Mutations in a nanobody against a DUF982 domain protein

A lone phenylalanine is the only aromatic residue in the binding site on the target, a DUF982 domain-containing protein from Phyllobacteriaceae. It sits among mostly nonpolar helical residues, beside a second helical stretch rich in charges. All structures and binding effects here are model predictions, and experiments might show otherwise.

Target sequence: MAGEAAVQFSVSVWVRDGEIGVSPISTVEEALAFIKEWPVDKRGPLYFVASNSLESAVSKSIAADEARARFMDFCDEAGVLAEGRIAL

Starting nanobody: QVQLQESGGGLVQAGGSLRLSCAASGSISEIYLMGWYRQAPGKQRELVAHSYIDGRTKYADSVKGRFTISRDNAKNTVYLQMNSLKPEDTAVYYCNAIVIEGEDNAQPYWGQGTQVTVSS

Numbering is sequential along each chain and follows no antibody scheme. Every mutation is in the binder, and each mutant is compared with the running best, initially the starting nanobody.

For the A106M mutant, the interface with the target is predicted to bind worse. Ala106 in CDR3 rests against target Pro45, and the mutant has no reliable pose. Methionine may be too long for a spot that a methyl group already reaches.

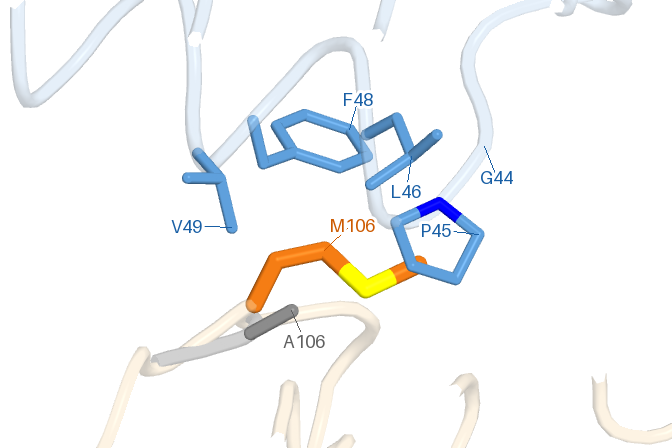
A106M laid onto the earlier pose near target Pro45, Leu46, Phe48 and Val49, with the old side chain gray, the new one orange and target residues blue. Only one of the repeated predictions is pictured each time, with dashes for its possible hydrogen bonds; the discussion ignores those that don't recur across predictions.

On this prediction, Y32R would make binding weaker. Tyr32 in CDR1 lies against target Pro45 and Glu77 and hydrogen bonds to the latter. Arginine could in principle pair with the glutamate, but no dependable pose emerges, which suggests that the ring matters.

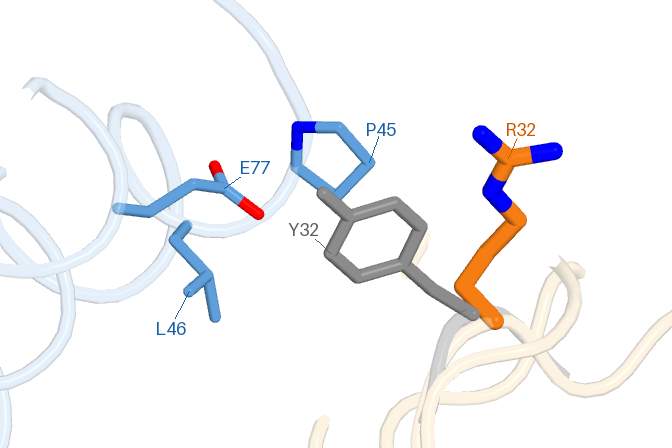
Y32R laid onto the earlier pose, with target Pro45, Leu46 and Glu77.

The computed call for I100T is that binding is down. Ile100 in CDR3 makes nonpolar contact with target Pro45. Threonine keeps the branching but is smaller and polar, probably a poorer cover for the proline ring, and the mutant cannot be placed with confidence.

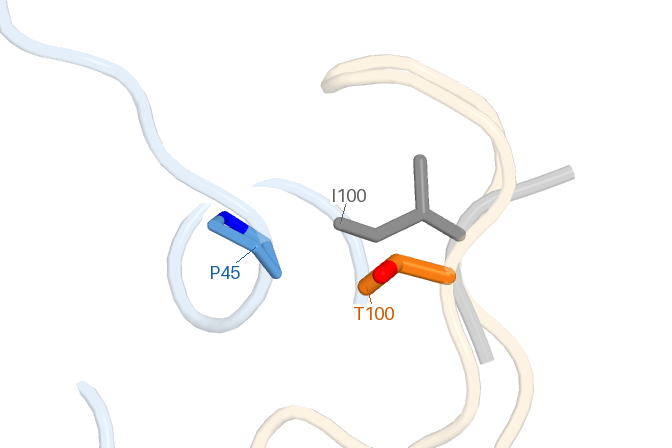
I100T with target Pro45.

With I98V, the binder is expected to bind less tightly. Ile98 in CDR3 touches target Leu46 and Val49. Valine is one carbon shorter, and in this sequence it leaves the pose uncertain, so no new contacts can be assigned.

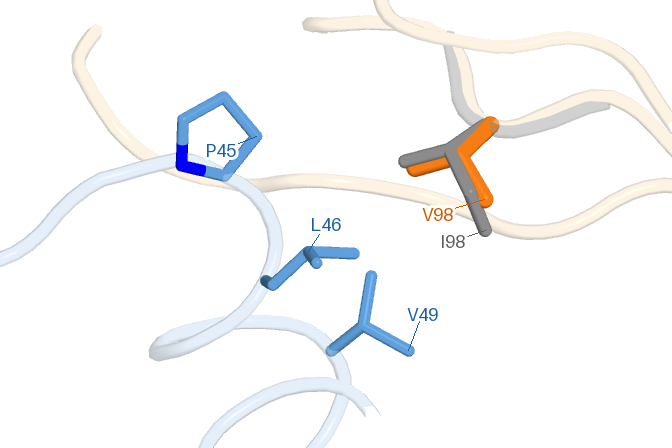
I98V laid onto the earlier pose, with target Pro45, Leu46 and Val49.

The predicted effect of Y52N on affinity is detrimental. Tyr52 in CDR2 only grazes target Leu46 and Glu77, yet the asparagine mutant has no settled pose. Such light contacts do not explain the loss.

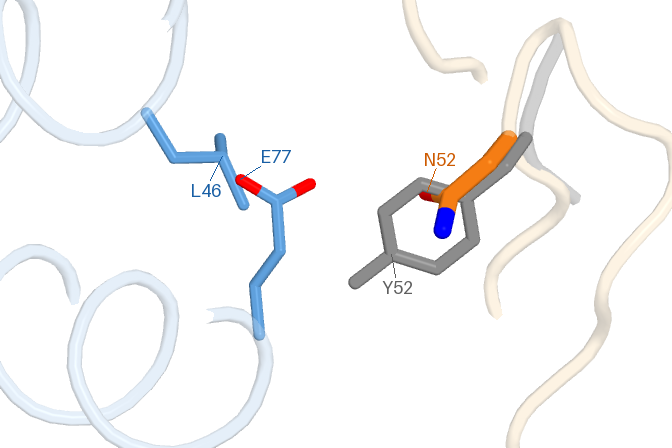
Y52N laid onto the earlier pose, with target Leu46 and Glu77.

For the R56Y/I100V mutant, the modelled interface binds worse. Arg56 in CDR2 brushes target Glu77, while Ile100 covers target Pro45. The pair removes a positive charge near an acid and trims a nonpolar contact, but the pose is unreliable and the two effects cannot be separated. The starting nanobody remains the running best.

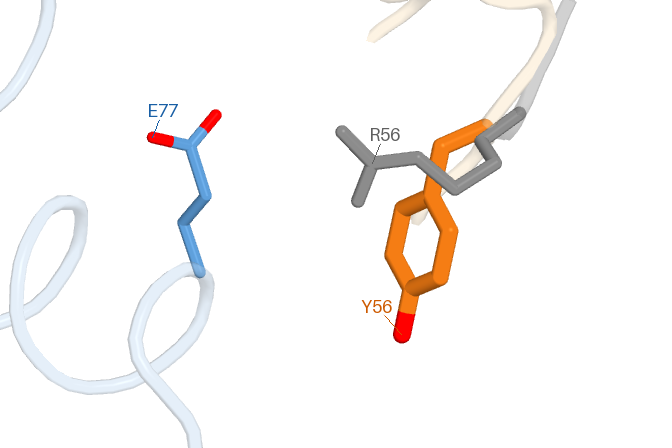
R56Y laid onto the earlier pose, with target Glu77.

P108F would make binding stronger, on this prediction, and is carried forward. Pro108 in CDR3 touches target Val49, and phenylalanine keeps that contact while reaching target Arg70. Binder Asn105 and the backbone of Ala106 gain hydrogen bonds to target Asn52, and binder Trp110 gains one to target Glu66, although binder Leu33 loses touch with target Leu46. These scattered changes suggest that the loop settles differently, so the gain may not come from the ring alone.

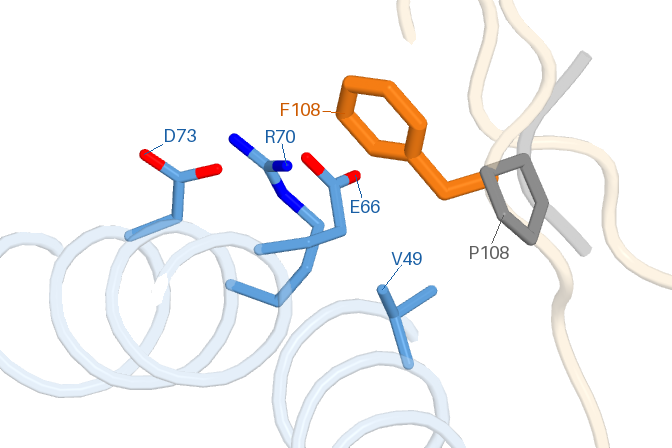
P108F with target Val49, Glu66, Arg70 and Asp73.

For K58N, the computed call is that binding is sharply down. Lys58 in CDR2 forms a salt bridge with target Asp76, which the shorter, neutral asparagine cannot reproduce. No trustworthy pose results, suggesting that this version of the binder relies on the charge pair.

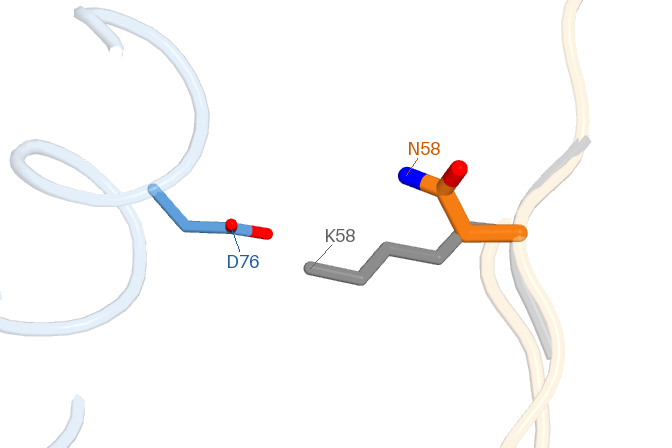
K58N laid onto the earlier pose, with target Asp76.

With F108Q, the binder is expected to bind far less tightly. A flexible polar amide replaces the ring that lies against target Val49 and Arg70. The pose becomes uncertain, perhaps because glutamine supplies no equivalent for those contacts.

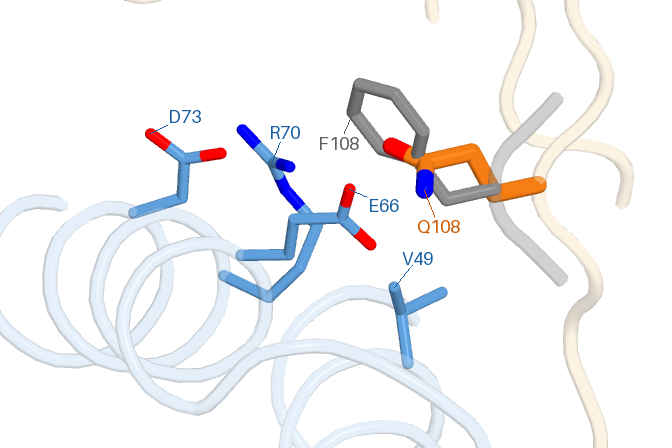
F108Q with target Val49, Glu66, Arg70 and Asp73.

The expected effect of N105Y on affinity is strongly detrimental. Asn105 in CDR3 hydrogen bonds to target Asn52, a natural pairing of two amides. The much bulkier tyrosine probably cannot match that geometry, and the mutant finds no convincing placement.

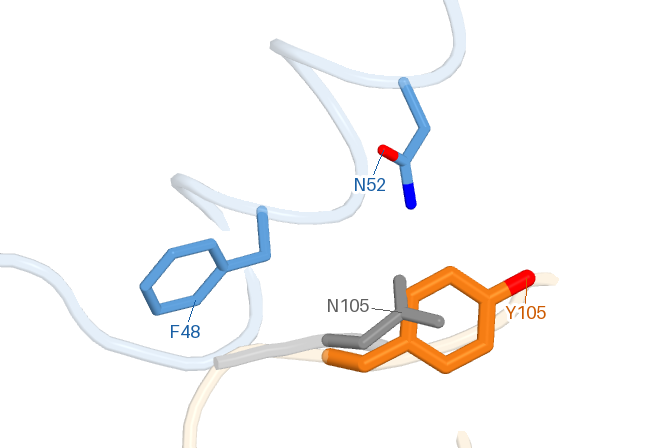
N105Y with target Phe48 and Asn52.

The F108T mutant is predicted to bind the target much worse. Threonine has far less surface than phenylalanine to offer target Val49 and Arg70, and without a reliable pose there is no sign that its hydroxyl compensates. The P108F design stays the running best.

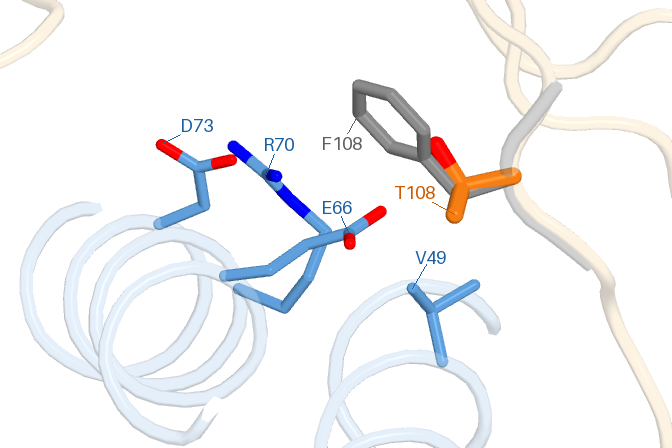
F108T with target Val49, Glu66, Arg70 and Asp73.

On this prediction, I98V, now made alongside Phe108, would make binding stronger, and it is kept. Ile98 here touches target Val49, whereas valine meets target Leu46, which binder Leu33 also regains. The Ala106 backbone bond to target Asn52 lapses, as does the nonpolar contact of binder Trp110 with target Glu66. The same mutation hurt the starting sequence, so the preferred size at position 98 appears to depend on the rest of CDR3.

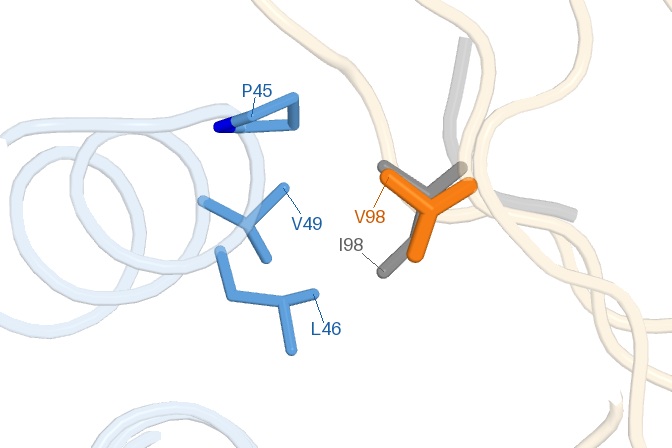
I98V with target Pro45, Leu46 and Val49.

The computed call for K58N/N96D is that binding is up, and this mutant becomes the running best. By now Lys58 only skims target Asp76, so there is no salt bridge to lose, and Asn58 forms a hydrogen bond there. Position 96 in CDR3 has no persistent target contact before or after. Binder Val98 adds target Val49, and Trp110 again rests against target Glu66. Neither mutation is tested alone in this background, so neither can take the credit.

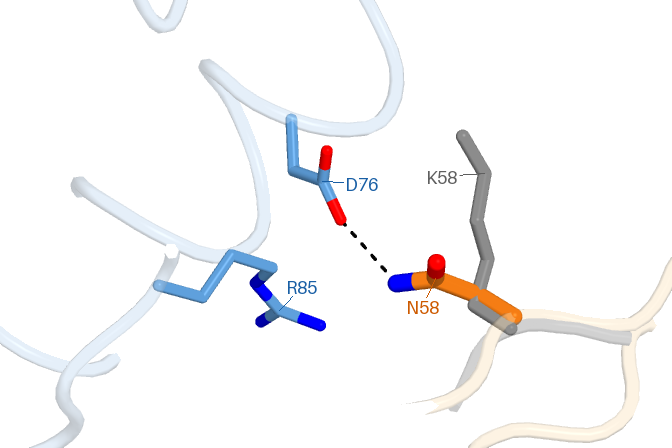
K58N with target Asp76 and Arg85.

With F108L, the binder is expected to bind much less tightly. Leucine touches target Arg70 just as phenylalanine does at this stage. However, binder Asn58 loses its bond to target Asp76, and Trp110 loses both its hydrogen bond and its nonpolar contact with target Glu66. The cost seems to arise elsewhere in the interface, perhaps through a shifted pose.

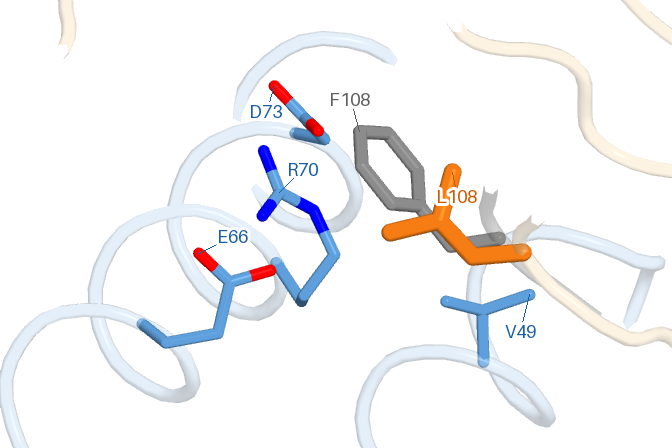
F108L with target Val49, Glu66, Arg70 and Asp73.

The predicted effect of F108S on affinity is beneficial, and the mutation is retained. Where phenylalanine only leans on target Arg70, serine hydrogen bonds to it and touches target Val49. Framework Tyr37 of the binder gives up its own bond to Arg70, instead resting on target Ala69 and bonding to its backbone, while framework Gln44 reaches target Val11. A small hydroxyl side chain may let the framework settle closer. Threonine fared badly here, but it is branched and was tried before positions 58, 96 and 98 changed.

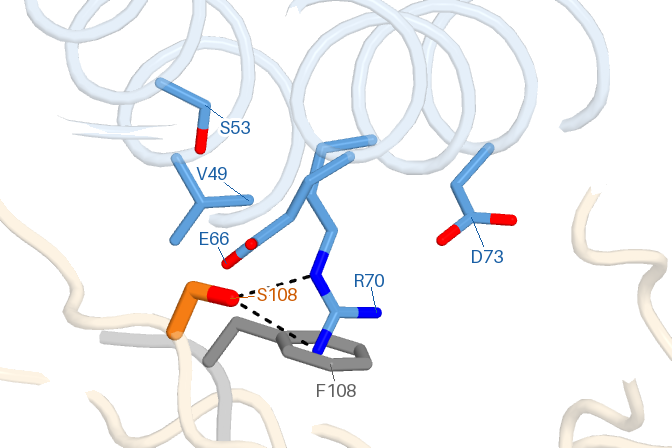
F108S with target Val49, Ser53, Glu66, Arg70 and Asp73.

For the Y32L/Q107N mutant, the interface is predicted to bind far worse, and the pair is discarded. Tyr32 spans target Pro45, Leu46 and Glu77 and hydrogen bonds to the glutamate, which leucine cannot do. Gln107 in CDR3 has only marginal contact with target Val49 and Asn52. The mutant has no dependable pose, and losing the tyrosine is the likelier cause, though it is not isolated.

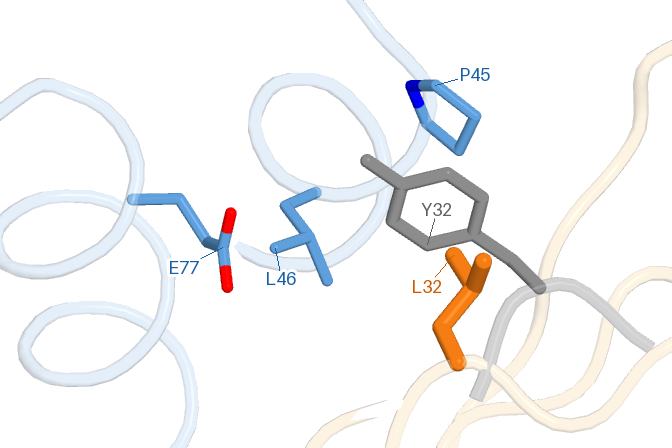
Y32L with target Pro45, Leu46 and Glu77.

The best design overall is K58N/N96D/I98V/P108S relative to the start. It is predicted to bind far better than the starting nanobody, with a confidently modelled interface.

Final nanobody: QVQLQESGGGLVQAGGSLRLSCAASGSISEIYLMGWYRQAPGKQRELVAHSYIDGRTNYADSVKGRFTISRDNAKNTVYLQMNSLKPEDTAVYYCDAVVIEGEDNAQSYWGQGTQVTVSS

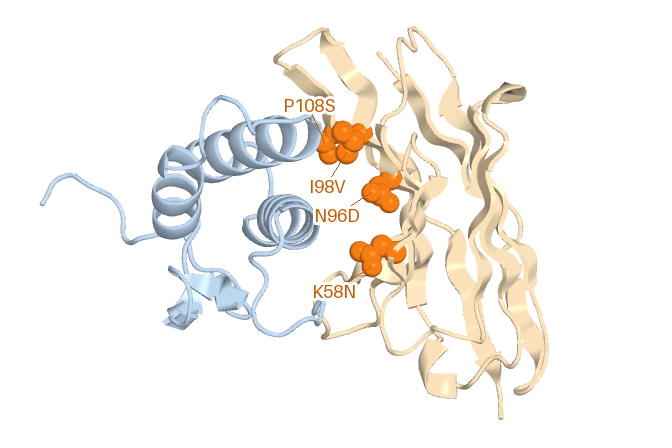
The final complex, with the target pale blue, the binder pale orange and side chains that differ from the start as orange spheres.

On the target's nonpolar stretch, the predictions favor closely fitted side chains. Binder Tyr32, Ile100 and Ala106 surround target Pro45, Leu33 and Val98 cover target Leu46, and Val98 also meets target Val49. Binder Asp104 lies against the lone phenylalanine, target Phe48, while the Asn105 amide and Ala106 backbone bond to target Asn52.

On the charged stretch, the predictions favor polar partners. Target Arg70 takes hydrogen bonds from binder Ser108 and the Ala97 backbone, and in the final model forms a salt bridge with binder Asp96, although that acid sits near the like charge of target Asp73. Binder Tyr32 and Arg56 engage target Glu77, and Asn58 bonds to target Asp76. The framework contributes too, with Tyr37 bonding to target Ala69 and Asp73, Gln44 to Arg68, and Trp110 to Glu66.

The predictions argue against replacing binder Tyr32 or Tyr52, adding bulk at 105 or 106, shrinking Ile100, or placing glutamine, threonine or leucine at 108. Valine at 98 and asparagine at 58 are favored only in the company of other mutations, so each is best judged in the sequence that will carry it.